# Fitting a nanobody to a Uma2 family endonuclease

The surface we are covering belongs to a bacterial Uma2 family endonuclease. It runs from a helix bearing arginines, through a leucine-rich loop, to an acidic patch and a hydrophobic strand.

Here is the target: MSTAARPLPYMPTFLNEASMAKFSTARYDRIVETGLLTPEDNVELLENYVVLKMSKNPAHDGTALRVRKRLTRALSPGWDIREQGTLALSDSRPEPDFSVVREDPSDYTTRHPTATDTALVIEIANTSIQRDKARIYARAGLVCYWIVNLEDRRIEVHTQPSGPGDSPAYASVQTFAPGDTVPLVLDGATVAAIPAADLLP

And here is the starting nanobody: EVQLQESGGGLVQAGGSLRLSCAASGRTSGIRIMGWFRQAPGKEREFVAEISTSNGNTYYADSVKGRFTISRDNAKNTVYLQMNSLKPEDTAVYYCAALDISPRVRSYWGQGTQVTVSS

Here is the predicted structure of the unmutated complex.
Amino acid sequence: MSTAARPLPYMPTFLNEASMAKFSTARYDRIVETGLLTPEDNVELLENYVVLKMSKNPAHDGTALRVRKRLTRALSPGWDIREQGTLALSDSRPEPDFSVVREDPSDYTTRHPTATDTALVIEIANTSIQRDKARIYARAGLVCYWIVNLEDRRIEVHTQPSGPGDSPAYASVQTFAPGDTVPLVLDGATVAAIPAADLLP
Amino acid sequence: EVQLQESGGGLVQAGGSLRLSCAASGRTSGIRIMGWFRQAPGKEREFVAEISTSNGNTYYADSVKGRFTISRDNAKNTVYLQMNSLKPEDTAVYYCAALDISPRVRSYWGQGTQVTVSS
């Protein structure tokens, strides 16, 4: 007697591993604050999963140097640049390559910046993964997200985040190639225009 | 992969002591945190204590601070939970857990060991 294929109980392979590695933000923060995980462990928390951060190579690090130089020169009083600094989001503790945050009286020594503290996040993509982070940032309402796309040699500026929901996304994506200038927008005002060629290797 | 084997559970009178052991075997080189959780009947699994395998830092649930001590034998990939001043409220199945971060992030759980504290 043929058994028609029945739908299996739907536990995707990653869900078994993910459910065993799923951490609340409170548990993750505790583990980091008490030193049970250290920066040398090279992890971050994404959608309640502890994940390894991507390996870096000369193209990534060289681009980061260019971004740091241009942001530092362009930034106005009232804003600070964080590099690899943790953001406190509702289900995630990402450590983006760069974030531009409002100045804090303690320089964030007592708390991580939230999405409302943050005007811009920049991720340098040497390969394909940063679109998954776009979902996380859009859910959090992070107003501006740049992907410095090394593969395609362009800067993708994502704006108009959807906020929470089942399919979070940015409603607007503008791309800038070498030859274009990228507006640095803080609190709705363009504060600088950065030649894309200055950021892209 | 990683296997975790608990031992040391049993029946003990309130005020007594018990020592649980958890031995990790298999590909253990990526394990960075080991610890203990517990689950009483009809309740959710709750955190008890954890220890870093790299630097020995520890953290305890408030309900067990001062009574329980987690420790580790580096040579044997084994963690211990010394449970003193036991209360009936400590009655539960105790599970060993490990967080492995290399080459991939995974959690592993043991089968559990029963601790029963009689009044």
């Amino acid at each position: 007697m043929s058994t028609a294929a029945r739908p299996l109980p739907y536990m995707p392979t990653f869900l078994n591993e993910a459910s065993m590695a799923k951490f609340s933000t409170a548990r993750y923060d505790r583990i980091v604050e008490t030193g049970l995980l250290t920066p040398e462990d090279n992890v971050e928390l994404l959608e309640n999963y502890v994940v390894l951060k991507m390996s870096k190579n000369p193209a990534h690090d060289g681009t980061a140097l260019r971004v740091r130089k241009r942001l530092t020169r362009a930034l106005s009083p009232g804003w600070d640049i964080r590099e690899q600094g943790t953001l406190a989001l509702s289900d995630s503790r990402p450590e983006p390559d760069f974030s531009v945050v409002r100045e804090d009286p303690s320089d964030y020594t007592t708390r991580h910046p939230t999405a409302t503290d943050t005007a811009l996040v920049i991720e340098i993509a040497n390969t394909s993964i940063q679109r998954d982070k776009a979902r996380i940032y859009a859910r959090a309402g992070l107003v501006c997200y740049w992907i410095v796309n090394l593969e395609d040699r362009r800067i993708e500026v994502h704006t108009q985040p959807s906020g929470p929901g089942d399919s979070p996304a940015y409603a607007s994506v503008q791309t800038f190639a070498p030859g274009d200038t990228v507006p640095l927008v803080l609190d709705g005002a363009t504060v600088a225009a950065i030649p894309a060629a200055d950021l892209l290797p | 992969e990683v296997q975790l084997q608990e031992s040391g559970g049993g029946l003990v009178q309130a005020g007594g002591s018990l020592r649980l052991s958890c031995a990790a075997s298999g590909r253990t080189s990526g394990i960075r945190i080991m610890g203990w959780f517990r689950q009483a009947p009809g309740k959710e699994r709750e955190f008890v204590a954890e220890i870093s395998t790299s630097n020995g830092n520890t953290y305890y649930a408030d309900s067990v601070k001062g009574r329980f001590t987690i420790s580790r034998d580096n040579a044997k990939n084994t963690v211990y939970l010394q449970m003193n001043s036991l209360k009936p409220e400590d009655t539960a199945v105790y599970y060993c857990a490990a967080l492995d971060i290399s080459p991939r992030v995974r959690s592993y759980w043991g089968q559990g060991t029963q601790v029963t504290v009689s009044s």

Numbering is sequential along each chain, without an antibody scheme. Every structure and outcome you will meet is a model's prediction, and none comes from an experiment. Each round mutates the best design so far, which we call the parent.

## The leucine loop and its surroundings

We begin with I33M in CDR1, where the binder's isoleucine rests against target Leu37. Carrying I33M, the binder is predicted to interact far more weakly than the parent. No reliable pose emerges. Perhaps this spot needs a compact, branched side chain and cannot use a long, flexible one.

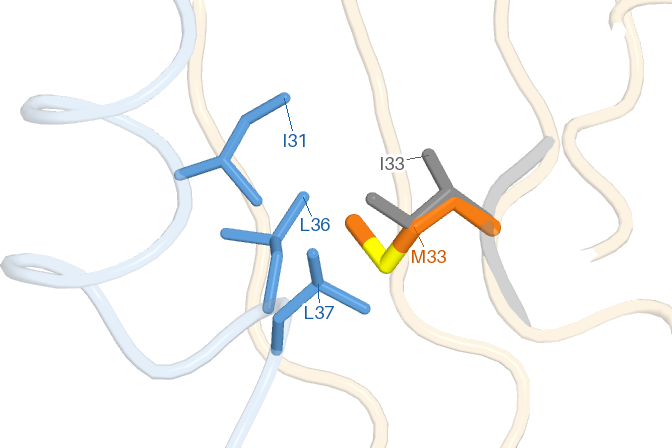
I33M overlaid on the parent's pose near target Ile31, Leu36 and Leu37, with the old side chain gray, the new one orange and target residues blue. Only one of the repeated predictions is pictured each time, with dashes for its possible hydrogen bonds; the text follows the consensus of the predictions, so the two can differ.

Round two is S54R/S102G, replacing serines in CDR2 and CDR3 that have no consistent contact with the target. Per the model, the pair probably enhances recognition, so it becomes the parent. Arg54 hydrogen-bonds to target Thr38 and forms a salt bridge with Asp41, while Gly102 just grazes target Leu52. A positive charge beside an acidic patch is an appealing explanation, but we cannot divide the credit.

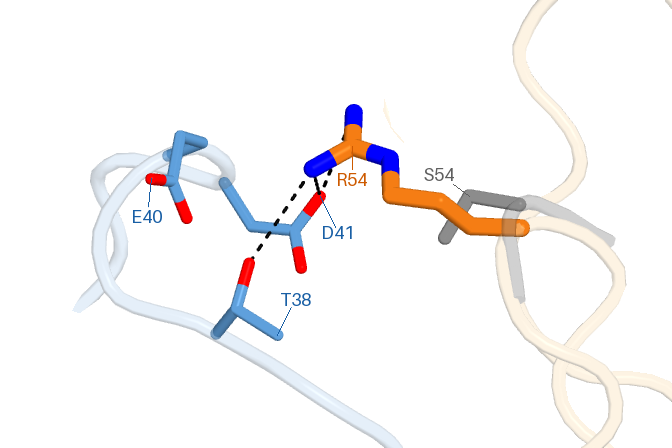
S54R beside target Thr38, Glu40 and Asp41.

Next is R104D in CDR3, where the arginine only brushes target Leu52. At a glance, the prediction is that it helps binding, and we carry it forward. Asp104 hydrogen-bonds to target Asn16, and the binder's Arg106 now meets target Ala18. The shorter side chain may let the loop settle against this edge.

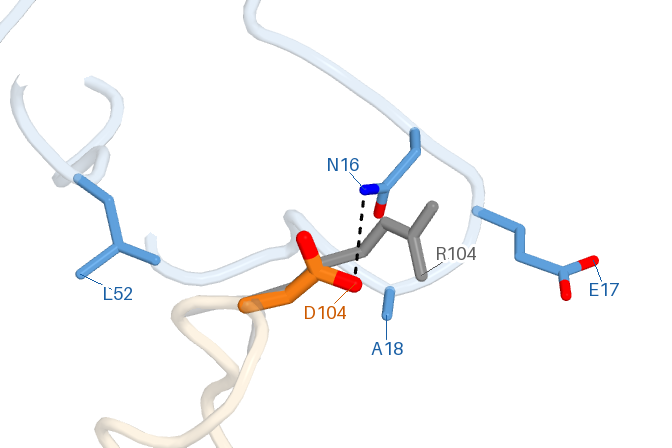
R104D with target Asn16, Glu17, Ala18 and Leu52.

Now take S52Y/L99F. The binder's Ser52 lies against target Leu36, and its Leu99 against target Phe23 and Leu37. Against this target, the pair makes for a much worse binder in the model, with no trustworthy pose. Either new ring could be crowding an already close fit.

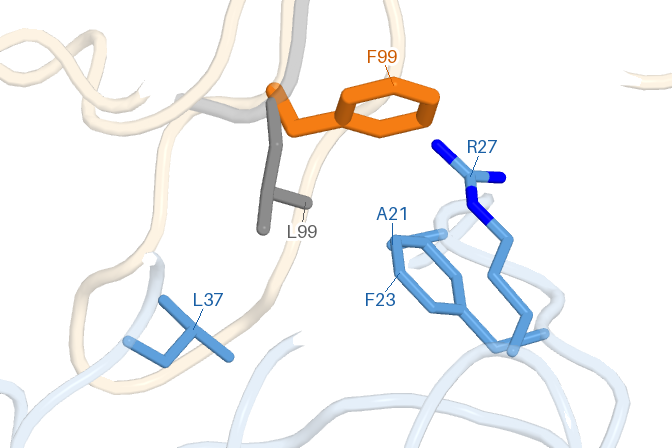
L99F overlaid on the parent's pose near target Phe23 and Leu37.

## The arginine helix and its flanks

In E50Y/R106T, we replace a glutamate that forms a salt bridge with target Arg27 and an arginine that touches target Ala18. Predicted binding goes down. The pose shifts: Tyr50 hydrogen-bonds to target Arg27 and nestles among Met20, Phe23, Ile31 and Leu36, while Thr106 finds no lasting partner. The binder's Leu99 also leaves target Phe23. The new packing apparently cannot repay the lost charge pair and displaced contacts.

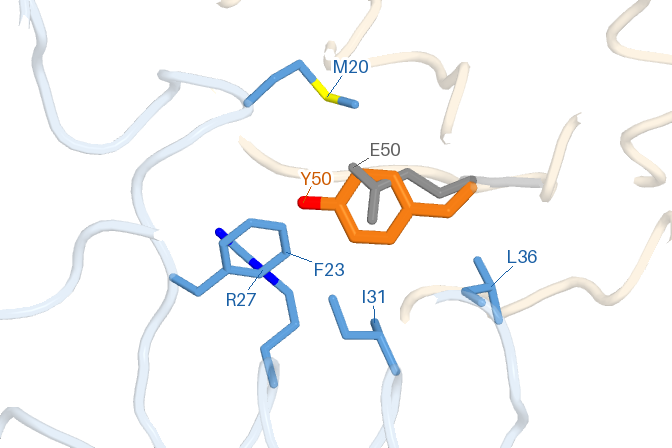
E50Y among target Met20, Phe23, Arg27, Ile31 and Leu36, with the old binder overlaid on the new pose.

Round six is T58L/S107K. The binder's Thr58 skims target Leu36, and its Ser107 sits against target Ala21. With both mutations, the computed interaction is far weaker than the parent's, and the model cannot place the binder with confidence. Lysine may be too long, or unwelcome near target Lys22 and Arg27, though Leu58 could also be responsible.

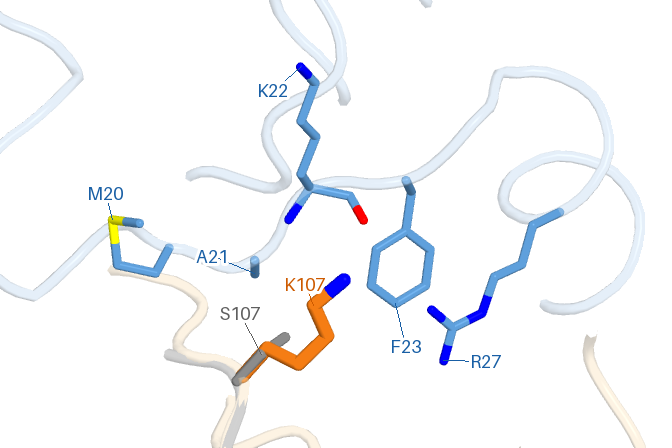
S107K overlaid on the parent's pose near target Ala21, Lys22 and Arg27.

I51F changes a CDR2 isoleucine that hardly reaches target Leu36. According to the model, it probably impairs recognition severely, leaving no dependable pose. So marginal a contact explains little. This position usually faces a nanobody's core, so a ring might distort CDR2 from within.

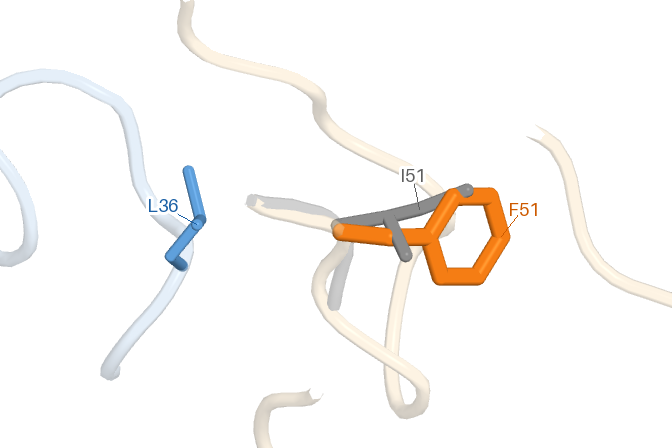
I51F overlaid on the parent's pose near target Leu36.

Then comes Y59S, at a tyrosine that hydrogen-bonds to target Arg30 and leans on both Arg30 and Thr34. In the prediction it seems to help binding, and it joins the parent. Serine keeps those contacts, and target Arg30 gains a salt bridge with the binder's Glu50 and packing from its Phe47. Removing the ring plausibly gives that arginine better access. The gain comes even though the binder's Arg54 and Asp104 lose their hydrogen bonds to target Thr38 and Asn16, and its Leu99 leaves target Leu37.

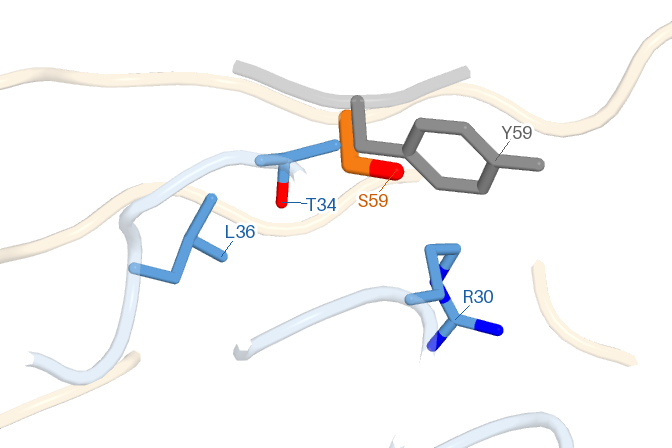
Y59S beside target Arg30, Thr34 and Leu36.

## CDR3 and the hydrophobic strand

Round nine is G102L, at the glycine that grazes target Leu52. This makes for a worse predicted binder. Leucine finds no steady partner, although the binder's Arg54 regains its bond to target Thr38. The loop may favor glycine's backbone freedom, and the added hydrophobic bulk seems to buy nothing.

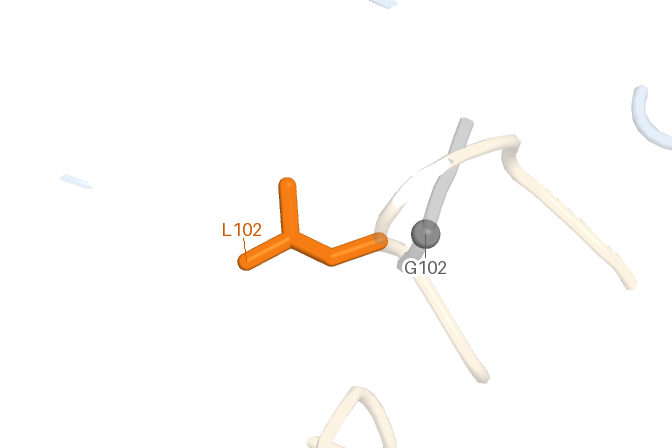
G102L, with no target residue close enough to be drawn.

G102I/V105F changes that same glycine along with a valine that lies across target Val50, Val51 and Leu52. Here modelled binding drops sharply, and no convincing pose is found. Isoleucine could stiffen the loop and phenylalanine could overfill the contact with the strand, but this round cannot separate them.

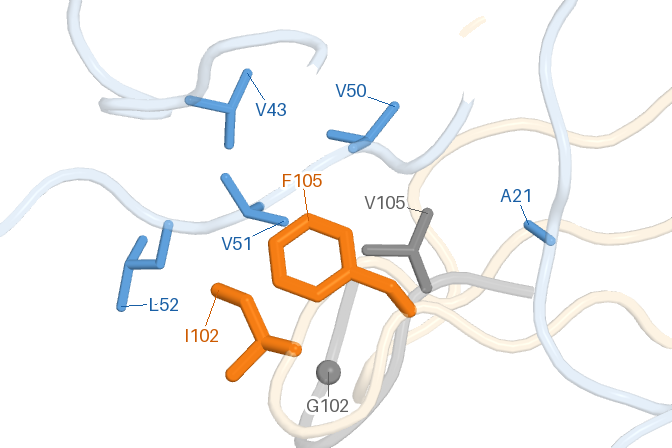
G102I/V105F near target Val43, Val50, Val51 and Leu52.

## Along CDR2 and CDR3

With I51W/N55L, we revisit the isoleucine at the fringe of target Leu36 and replace an asparagine that hydrogen-bonds to the backbone of target Gly35. The expected interaction is far weaker than the parent's, and the pose is unresolved. Leucine's side chain cannot make that bond, and tryptophan may repeat the trouble seen with phenylalanine at 51.

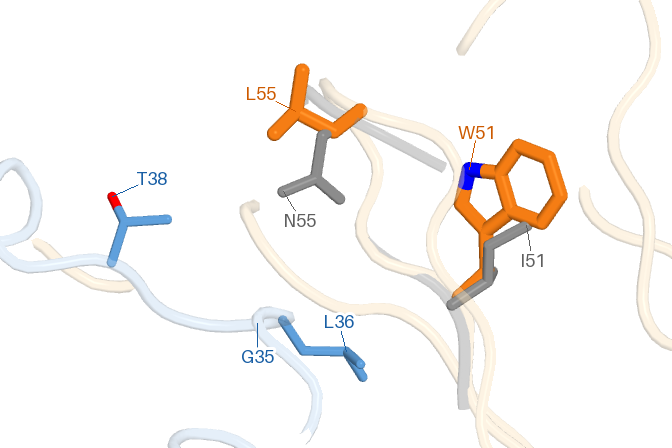
I51W/N55L overlaid on the parent's pose near target Gly35, Leu36 and Thr38.

Round twelve is E50W/R106I. The binder's Glu50 now pairs with target Arg27 and Arg30, and its Arg106 touches target Ser19. Per the model, recognition probably suffers badly. Trp50 contacts target Ile31 and Leu36, and Ile106 contacts target Ala18, but the salt bridges are gone. The binder's Ile33 and Phe47 lose target Ile31 and Arg30 respectively, and its Lys65 comes near Arg30, positive against positive. Losing the acid is a likely cause, although both rounds that replace it also change Arg106.

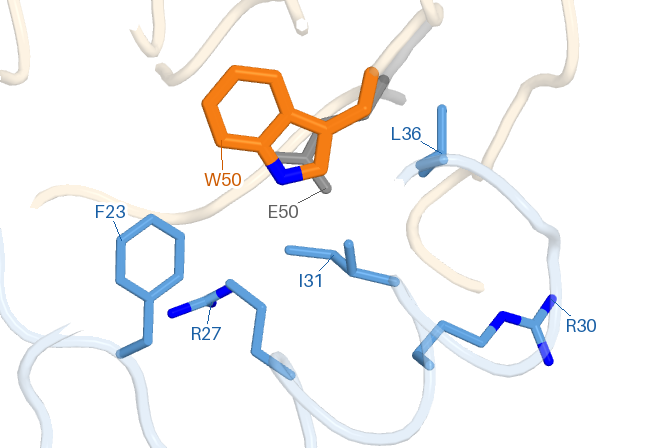
E50W among target Arg27, Arg30, Ile31 and Leu36.

In N57G/L99I, the asparagine hydrogen-bonds to the backbone of target Thr34, and the leucine rests on target Phe23. The computed picture is that this hurts binding greatly. Ile99 still meets Phe23, but Gly57 merely skims target Leu36. The binder's Asn55 loses its bond to target Gly35 and its Ile33 leaves target Ile31, which the returning bond from Arg54 to target Thr38 does not offset. CDR2 may have lost its anchoring, though Ile99 could contribute.

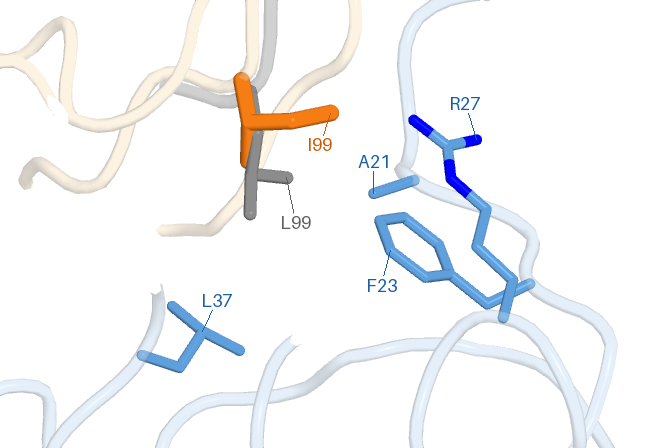
L99I near target Phe23 and Leu37.

Next, T53L replaces a CDR2 threonine with no regular target contact. It makes for an essentially unchanged binder in the prediction, so we keep the parent. Leucine finds no partner either, presumably because this side chain lies outside the interface.

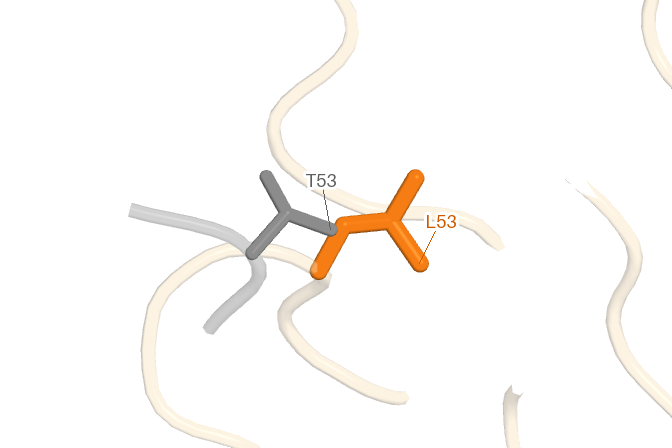
T53L, with no target residue close enough to be drawn.

P103S changes a CDR3 proline in faint contact with target Leu52. Predicted binding stays about where it was, and the parent stands. Serine is just as peripheral, and the binder's Arg106 slips off target Ser19. Neither that contact nor proline's rigidity appears essential.

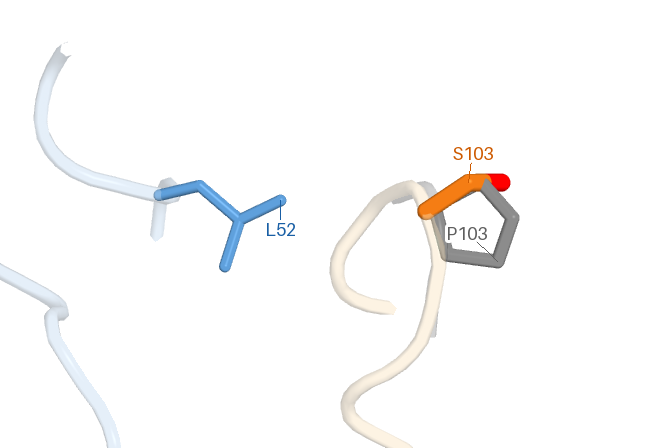
P103S beside target Leu52.

I51V shortens the isoleucine at the edge of target Leu36. Carrying it, the binder forms a modelled interaction that roughly matches the parent's, so it is not adopted. Valine keeps the same glancing contact. Taken with the aromatic variants, this suggests a size limit at 51.

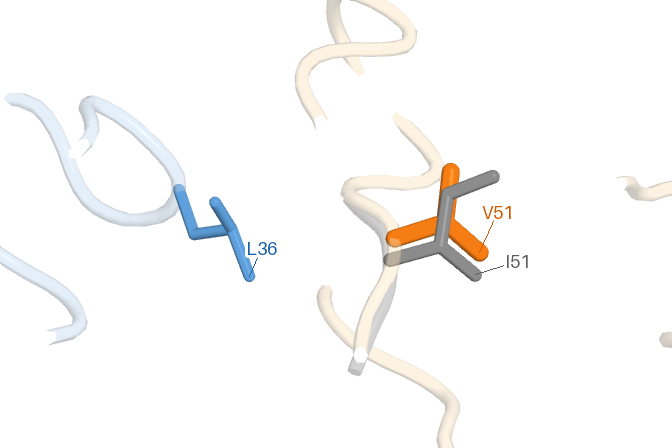
I51V beside target Leu36.

## The whole interface

The best design is the one from round eight, carrying S54R/Y59S/S102G/R104D. It is predicted to bind far better than the start, with a confidently modelled interface.

Its sequence is: EVQLQESGGGLVQAGGSLRLSCAASGRTSGIRIMGWFRQAPGKEREFVAEISTRNGNTSYADSVKGRFTISRDNAKNTVYLQMNSLKPEDTAVYYCAALDIGPDVRSYWGQGTQVTVSS

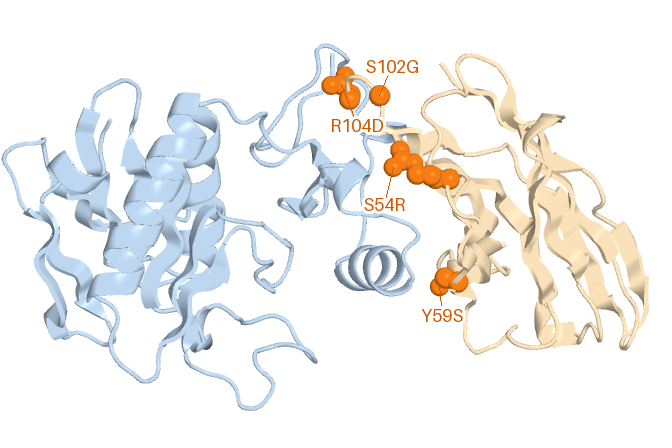
The final complex, target pale blue and binder pale orange, with side chains that differ from the start as orange spheres.

So what does this target want? The predictions favor matched charges: an acid at binder position 50 for target Arg27 and Arg30, and arginines at 32 and 54 for the acidic patch, where both reach Asp41 and Arg54 also reaches Glu40. They favor a small polar residue at 59, and asparagines at 55 and 57 to hold the target's backbone.

The favored hydrophobic contacts are modest in size. The binder's Ile33 meets target Ile31, Leu36 and Leu37, its Leu99 meets Phe23, and its Ile101 and Val105 cover Val43 and the strand from Val50 to Leu52. Its framework Phe37 and Phe47 support the target's arginines, while small serines at 52 and 107 fit against target Leu36 and Ala21. In CDR3, the predictions also favor glycine at 102 and aspartate at 104, though the aspartate's hydrogen bond does not persist.

They argue against methionine at 33, aromatic rings at 51, large hydrophobic residues at 102 and, less cleanly, trading polar anchors for extra bulk.